The binder, an antibody Fv, covered a surface of a bacterial DUF433 domain-containing protein made largely of loops. These offered exposed backbone groups, an arginine and several nonpolar side chains, while neighbouring helices added a threonine and a tyrosine. Nothing was assayed: all structures and effects on binding were computed.

Target sequence: MKSNVIISDPQIMGGTPVFKGTRVPMQTLIDYLEAGSTIEEFLEGFPTVDRQQVIDFFEETKERFLANA

Starting Fv: VH: EVQLVESGGGLVQPGGSLRLSCAASGFTFRFHFMNWVRQAPGKGLEWVGEILIGRHSPTTHYAESVKGRFTISRDDSKNSLYLQMNSLKTEDTAVYYCARNLMEGIKKSDDDDDDDPWGQGTTVTVSS VL: DIVMTQTPLSLSVTPGQPASISCKSSQSLTFADGKTFLNWVLQKPGQSPQRLIYEASNRYSGVPDRFSGSGSGTDFTLKISRVEAEDVGVYYCMQYSNKATFGQGTKLEIK

Structure prediction before any mutation:
Amino acid sequence: MKSNVIISDPQIMGGTPVFKGTRVPMQTLIDYLEAGSTIEEFLEGFPTVDRQQVIDFFEETKERFLANA
Amino acid sequence: EVQLVESGGGLVQPGGSLRLSCAASGFTFRFHFMNWVRQAPGKGLEWVGEILIGRHSPTTHYAESVKGRFTISRDDSKNSLYLQMNSLKTEDTAVYYCARNLMEGIKKSDDDDDDDPWGQGTTVTVSS
Amino acid sequence: DIVMTQTPLSLSVTPGQPASISCKSSQSLTFADGKTFLNWVLQKPGQSPQRLIYEASNRYSGVPDRFSGSGSGTDFTLKISRVEAEDVGVYYCMQYSNKATFGQGTKLEIK
Repeated sequence: MKSNVIISDPQIMGGTPVFKGTRVPMQTLIDYLEAGSTIEEFLEGFPTVDRQQVIDFFEETKERFLANA
Repeated sequence: EVQLVESGGGLVQPGGSLRLSCAASGFTFRFHFMNWVRQAPGKGLEWVGEILIGRHSPTTHYAESVKGRFTISRDDSKNSLYLQMNSLKTEDTAVYYCARNLMEGIKKSDDDDDDDPWGQGTTVTVSS
Repeated sequence: DIVMTQTPLSLSVTPGQPASISCKSSQSLTFADGKTFLNWVLQKPGQSPQRLIYEASNRYSGVPDRFSGSGSGTDFTLKISRVEAEDVGVYYCMQYSNKATFGQGTKLEIK
């Protein structure tokens, strides 16, 4: 459903889900972590994303899974 | 220190093919989006395309002027970015630059020594 | 594609005087949270492009404070408070909300 941290806007990267206020895809964070990188390295590489946005993304994801349980 | 070095430019006839390379150093290449930008003689800058990151075929985006003819790829084990140019036209004559994080903001840092330089460019000439 | 229109295309300035360059986009570059997808780039004669301003108004490291950017929505301005000889070159605005596009460039010369 709607997210407070991830937005899909056709005017931003063709509607790719990105961190709000950025051109950084949600998938990019996942790719960093799957490659064994850290949240700190991700934020260094993509400084338009705030650490709080990453925290909020995980909290939102957790809440969605818990709501389905 | 971040360094980007383009190579592979040259003279080619219309309809030909050419492959450009960009050698990267001074950063963890596999974690950065990369871009190609070109400049025709006496003209302004034109974005060519970008390549994101990923475990398999990373997402690419292209300017309409090159879509279907150019392919951007990367080899993270060699810290290298590539531009395969097919069906070349005279209007593709330009200096080609690679750039890291062209579309992202600068790193937030109190000591902000970070510089996101462009490469020096490699020249492609398409003429008969 | 988003079209970027710069004015003027050429500018001749006496050293020490101010300069102002306008950039207009065919659609808004400011998103709902106030972030703006607009950069300014300088290409000095015979050199590769270099970055000046990001997110419409923030200077990159090493850029003198005589350079300032402003604007939102579709209208953006780059100002140089006191032009120096080293400022000659071509200035480009660039949007990057979707695919990137550059303005046509503004050539700055010393009179």

Numbering is sequential along each chain and follows no antibody scheme. Binder residues are marked heavy or light, and unmarked residues belong to the target.

In the starting design, heavy Glu50 formed a salt bridge with target Arg23, and heavy Phe33 rested against Pro25, Thr28 and Phe46. The light chain covered the loop segments Ile12 to Gly14 and Gly21 to Arg23.

## Step 1: heavy Glu104Lys/light Ser97Asn

This variant was built from the starting design and was predicted to be the weaker binder. Heavy Glu104 had lain against Phe46, and light Ser97 had shared a main-chain hydrogen bond with Met13. The variant could not be placed reliably on the target, so its contacts offered no explanation. The starting design remained the running best.

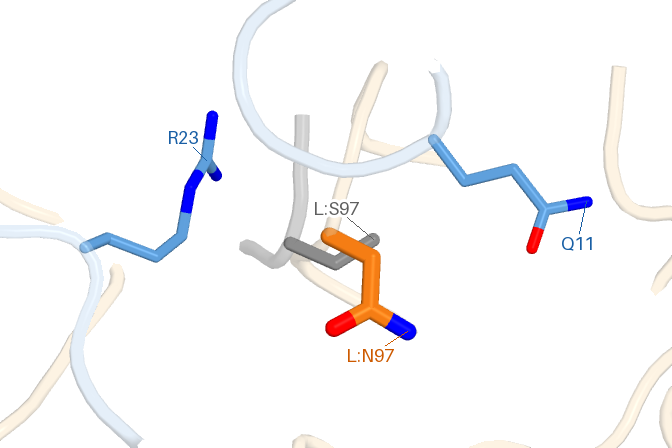
Light Ser97Asn is shown with target Gln11 and Arg23, with the old side chain in gray, the new one in orange and target residues in blue. Only one of the repeated predictions is pictured each time, with dashes for its possible hydrogen bonds; the text goes by what most predictions agree on, which may be fewer bonds.

## Step 2: heavy Leu52Ala/light Tyr96Lys

The prediction for this pair was a large setback, and it was dropped. Heavy Leu52 had touched Met13, while light Tyr96 had leaned on Arg23 and hydrogen-bonded to it through the backbone. No dependable binding geometry emerged. Alanine offers less nonpolar surface, and lysine might repel Arg23, but neither effect was isolated.

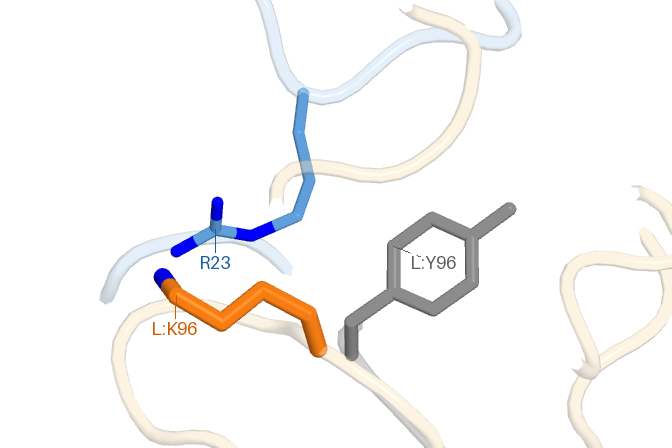
Light Tyr96Lys is shown beside target Arg23, with the variant superimposed on the earlier design's pose.

## Step 3: heavy Ile53Arg/light Asn98Thr

This variant was expected to associate less readily than the running best and was not kept. Heavy Ile53 had sat against helical Thr28 and Tyr32. Light Asn98 had touched Met13 and formed hydrogen bonds with Arg23 and the Gly14 backbone. The new arrangement was uncertain, though arginine may suit the helix face poorly and threonine may lack asparagine's reach.

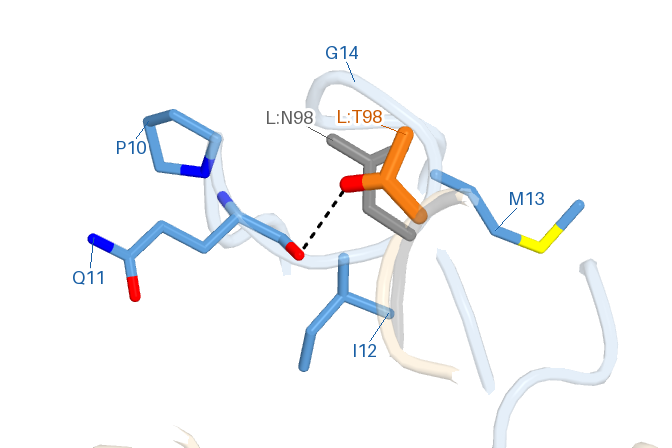
Light Asn98Thr is shown with the target loop from Pro10 to Gly14.

## Step 4: heavy Leu52Asn/heavy Ile53Asn

As modelled, this variant seemed to bind less strongly than the running best, which was retained. Both substitutions put polar amides where aliphatic CDR-H2 side chains had met Met13, Thr28 and Tyr32. Lost nonpolar packing was a plausible cause, but the complex was too uncertain to confirm it.

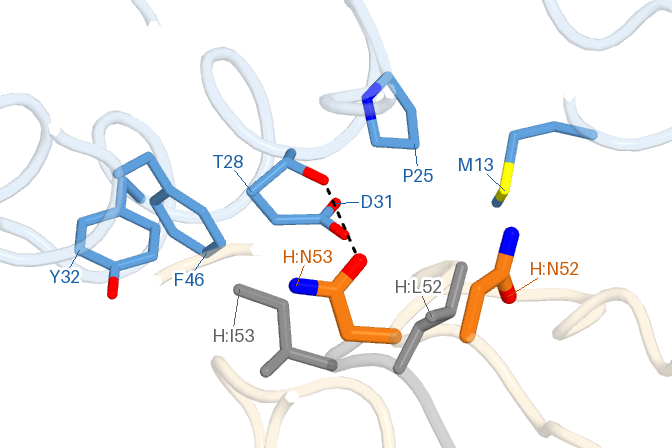
Heavy Leu52Asn/heavy Ile53Asn is shown with target residues including Met13, Thr28 and Tyr32.

## Step 5: heavy Phe31Leu/heavy Glu104Met

In silico, affinity improved, and this variant became the running best. Heavy Leu31 kept the phenylalanine's backbone hydrogen bond and packing with Tyr32, although it no longer met Ser37. Heavy Met104 lay against both Phe46 and Pro47, whereas glutamate had engaged only Phe46. An uncharged, flexible side chain probably suited this nonpolar patch, but either substitution could have supplied the gain.

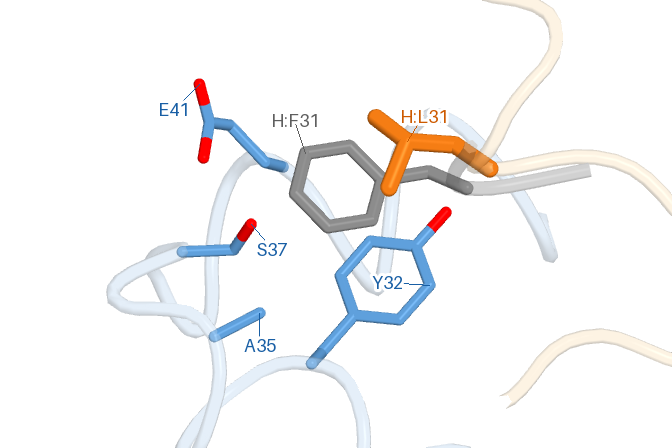
Heavy Phe31Leu is shown with target Tyr32, Ala35, Ser37 and Glu41.

## Step 6: heavy Leu52Ser/heavy Gly105Ser/light Lys35Asn

Built from the new running best, this variant was computed to be the weaker binder and was set aside. Heavy Ser52 lost the leucine's contact with Met13, and heavy Ser105, like glycine, only grazed the target. Light Asn35 stayed against Gly21 and added a hydrogen bond to its backbone. Elsewhere, contacts with Arg23 grew, but heavy Phe33 left Thr28, heavy Met104 left Pro47 and light Asn98 left Met13. The lost packing may have outweighed the new hydrogen bonding.

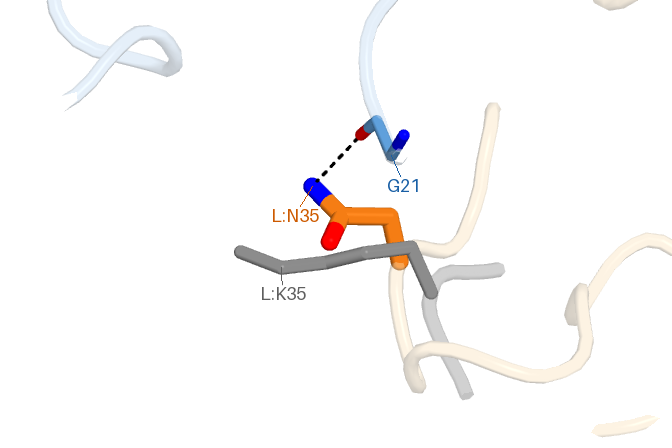
Light Lys35Asn is shown beside target Gly21.

## Step 7: heavy Lys107Tyr/light Asp33Leu

This pair amounted to a predicted improvement and was carried forward. Light Asp33 had hydrogen-bonded to the Gly21 backbone, whereas leucine settled against Lys20 and Gly21. Light Phe37 also gained contact with Gly21, while light Asn98 lost its packing against Met13. Heavy position 107 merely brushed Pro47 as either residue. The contacts thus suggested a benefit from nonpolar coverage by CDR-L1, although the leucine was not tested alone.

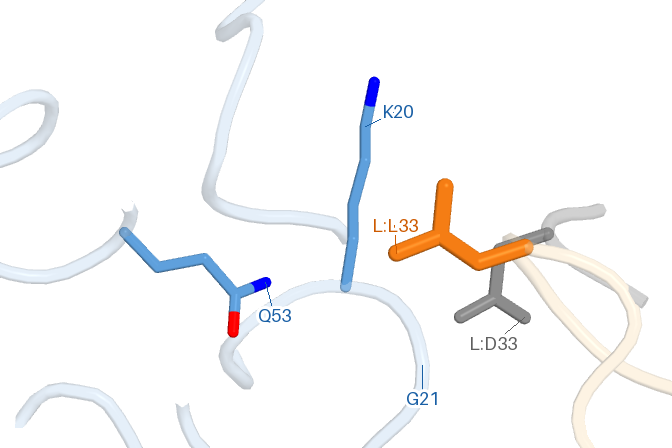
Light Asp33Leu is shown with target Lys20, Gly21 and Gln53.

## Step 8: heavy Phe33Tyr/light Leu33Met

This variant was predicted to associate far less readily than the running best and was discarded. Heavy Tyr33 stayed against Thr28 and Phe46 and gained a hydrogen bond to Thr28, but lost contact with Pro25. Light Met33 covered Lys20 and Gly21 as leucine had. These modest differences did not explain the size of the decline.

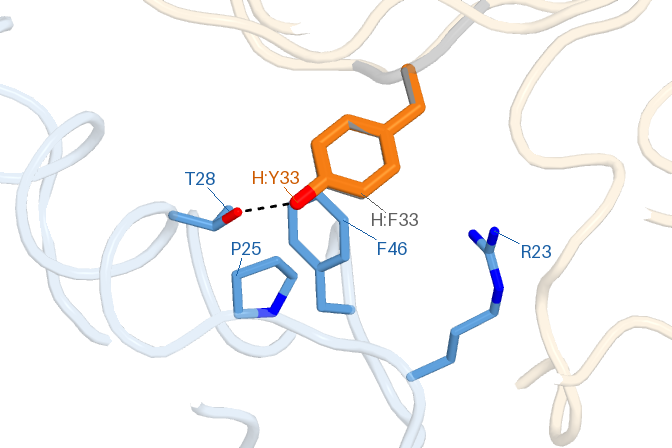
Heavy Phe33Tyr is shown with target Arg23, Pro25, Thr28 and Phe46.

## Step 9: heavy Arg30Leu/light Ala32Ser

In the computed comparison, this variant appeared to bind much less strongly, leaving the running best unchanged. Heavy position 30 was peripheral before and after. Light Ala32 had rested on Lys20, whereas serine only skimmed Ile7 and Asp9, and light Phe37 lost its contacts with Gly21 and Thr22. The polar substitution may have unsettled the seating of CDR-L1, though a cost from removing the arginine could not be excluded.

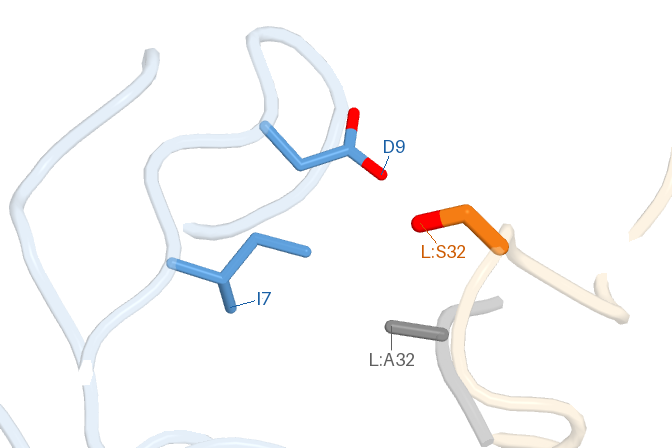
Light Ala32Ser is shown with target Ile7 and Asp9, with the old binder superimposed on the new pose.

## Step 10: heavy Gly54Asp/light Tyr96Ile

Modelled affinity declined relative to the running best, and neither substitution was kept. Heavy Gly54 had made only glancing contact with Asp31, and aspartate brought a second negative charge close to that residue. Light Ile96 preserved the backbone hydrogen bond to Arg23. Repulsion was the more apparent liability, but loss of the aromatic ring may also have mattered.

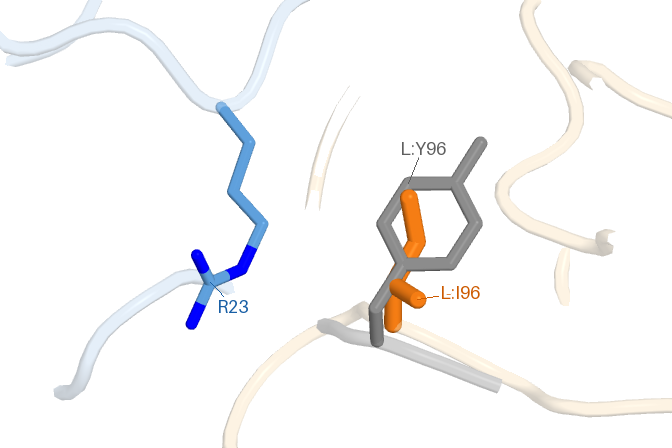
Light Tyr96Ile is shown beside target Arg23.

## Step 11: heavy Phe33His/heavy Met103Tyr/light Lys35Ser

Predicted recognition of the target was poorer, and the running best stood. Heavy His33 retained Thr28 and Phe46 but not Pro25, while heavy Tyr103 lay against Arg23 as methionine had. Light Ser35 stayed on Gly21 and added a hydrogen bond to its backbone. Arg23 gained packing from light Phe37 but lost a hydrogen bond with the light Ser97 backbone. The smaller, more polar histidine ring may have fitted its largely nonpolar site less well.

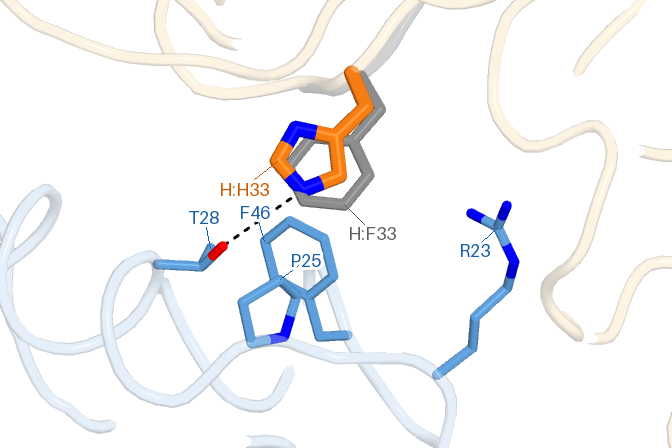
Heavy Phe33His is shown with target Arg23, Pro25, Thr28 and Phe46.

## Step 12: heavy Phe33Tyr/light Ser97Ala

This variant, made from the same running best, was expected to be the weaker binder and was dropped. Heavy Tyr33 again hydrogen-bonded to Thr28, this time keeping Pro25, but heavy Ile53 lost contact with Thr28. Light Ala97 preserved the main-chain bonds to Met13 and Arg23 while giving up the serine's bond to the Gln11 backbone. Both variants carrying heavy Tyr33 fared worse, suggesting that its hydroxyl was costly to accommodate, although each had a second substitution.

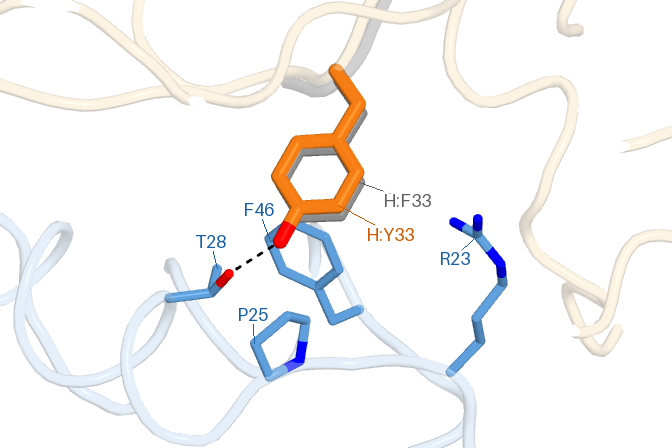
Heavy Phe33Tyr is shown among target Arg23, Pro25, Thr28 and Phe46.

## Step 13: heavy Met103Phe/heavy Tyr107Lys/light Gln27Asp

The computed result was an improvement, and this variant became the running best. Heavy Phe103 took over the methionine's contact with Arg23, where a ring could favor a cation–π interaction. Nearby, heavy Met104 gained packing against Val24, and light Tyr96 against Arg23. The restored heavy Lys107 and the new light Asp27, like their predecessors, scarcely reached Pro47 and Gln11, respectively. Closer packing around Arg23 was a reasonable explanation, but no substitution was isolated.

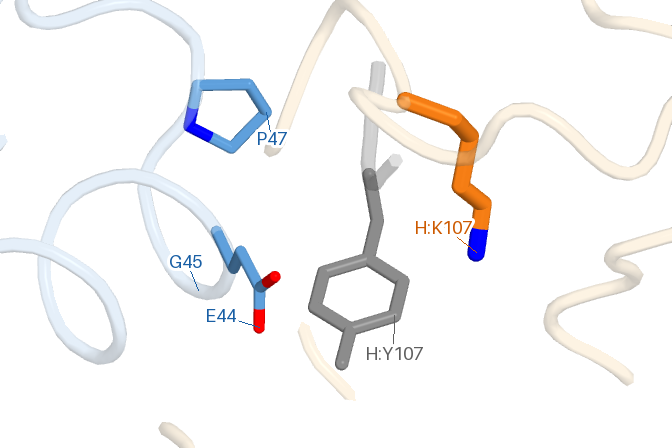
Heavy Tyr107Lys is shown with target Glu44, Gly45 and Pro47.

## Step 14: heavy Leu31Phe/heavy Ile106Val

This variant was modelled as associating less readily than the running best and was not retained. Heavy Leu31 had by now been touching Ser37 as well as Tyr32. Phenylalanine kept those contacts and the backbone hydrogen bond, and also reached Ala35. Heavy position 106 remained at the fringe of Pro47. The contacts did not explain the decline, although it agreed with step 5 in suggesting a preference for heavy Leu31.

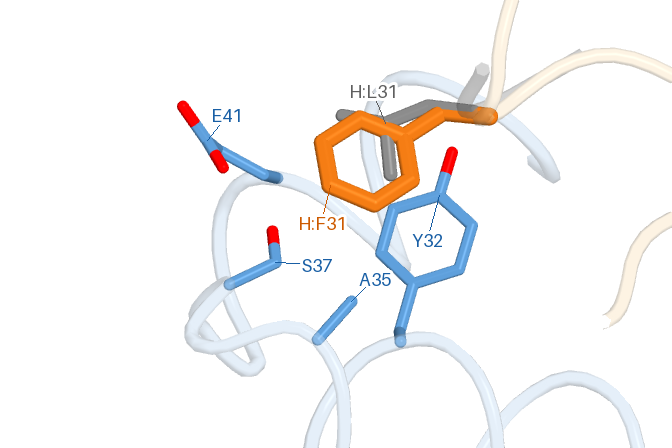
Heavy Leu31Phe is shown with target Tyr32, Ala35, Ser37 and Glu41.

## Step 15: heavy Gly105Pro/light Asp27Gln

By prediction, this variant seemed to bind more strongly than the running best, and it was adopted. Heavy Gly105 had brushed Thr48, whereas proline lightly touched Gly45 and Pro47. Light position 27, restored to glutamine, stayed marginal to Gln11. Such faint contacts explained little, although proline may have stiffened CDR-H3 in a suitable shape.

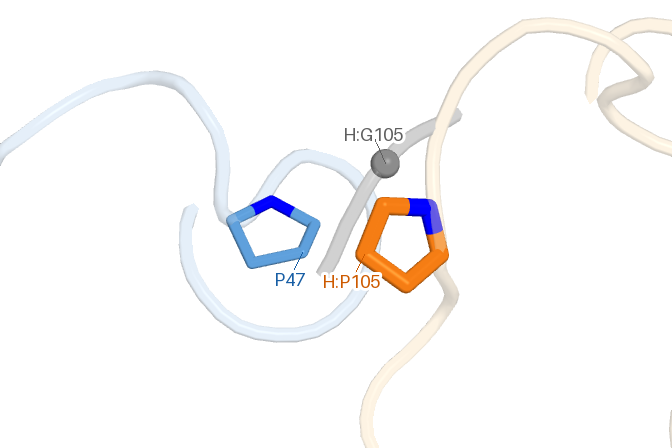
Heavy Gly105Pro is shown beside target Pro47, with the old binder superimposed on the new pose.

## Resulting design

The step 15 variant was the best overall, with far better predicted binding than the starting design. Its net substitutions were heavy Phe31Leu/heavy Met103Phe/heavy Glu104Met/heavy Gly105Pro/light Asp33Leu, and its interface was modelled with confidence.

Final Fv: VH: EVQLVESGGGLVQPGGSLRLSCAASGFTFRLHFMNWVRQAPGKGLEWVGEILIGRHSPTTHYAESVKGRFTISRDDSKNSLYLQMNSLKTEDTAVYYCARNLFMPIKKSDDDDDDDPWGQGTTVTVSS VL: DIVMTQTPLSLSVTPGQPASISCKSSQSLTFALGKTFLNWVLQKPGQSPQRLIYEASNRYSGVPDRFSGSGSGTDFTLKISRVEAEDVGVYYCMQYSNKATFGQGTKLEIK

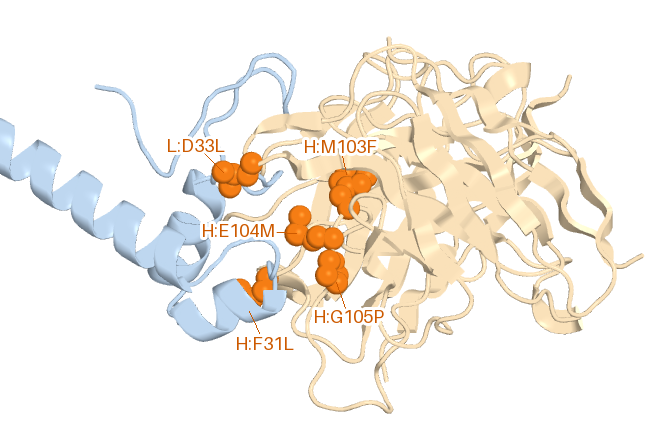
The whole final complex is shown with the target in pale blue, the binder in pale orange and side chains that differ from the start as orange spheres.

## Preferences of the target

The predictions favored a binder that surrounded Arg23 with an acid at heavy Glu50, aromatic rings at heavy Phe103, light Phe37 and light Tyr96, and backbone hydrogen bonds from CDR-L3. Small polar residues, light Ser97 and light Asn98, secured the exposed target backbone between Pro10 and Gly14.

Elsewhere they mostly favored nonpolar side chains. Heavy Phe33 covered Pro25, Thr28 and Phe46, heavy Leu31 and heavy Ile53 met the helix at Tyr32, and heavy Met104 lay on Val24 and Phe46. Light Ala32 and light Leu33 covered the Lys20–Gly21 segment. At the edge, heavy Pro105 may have shaped the loop from which heavy Lys107 made a main-chain hydrogen bond to Glu44.

Because substitutions always came in groups, preferences at single positions remain inferences. Within that limit, the predictions argued against more polar side chains at heavy positions 33, 52 and 53 or light position 32, shortening heavy Leu52, and placing like charges beside Arg23 or Asp31. They also disfavored variants that gained a hydrogen bond while giving up nonpolar packing.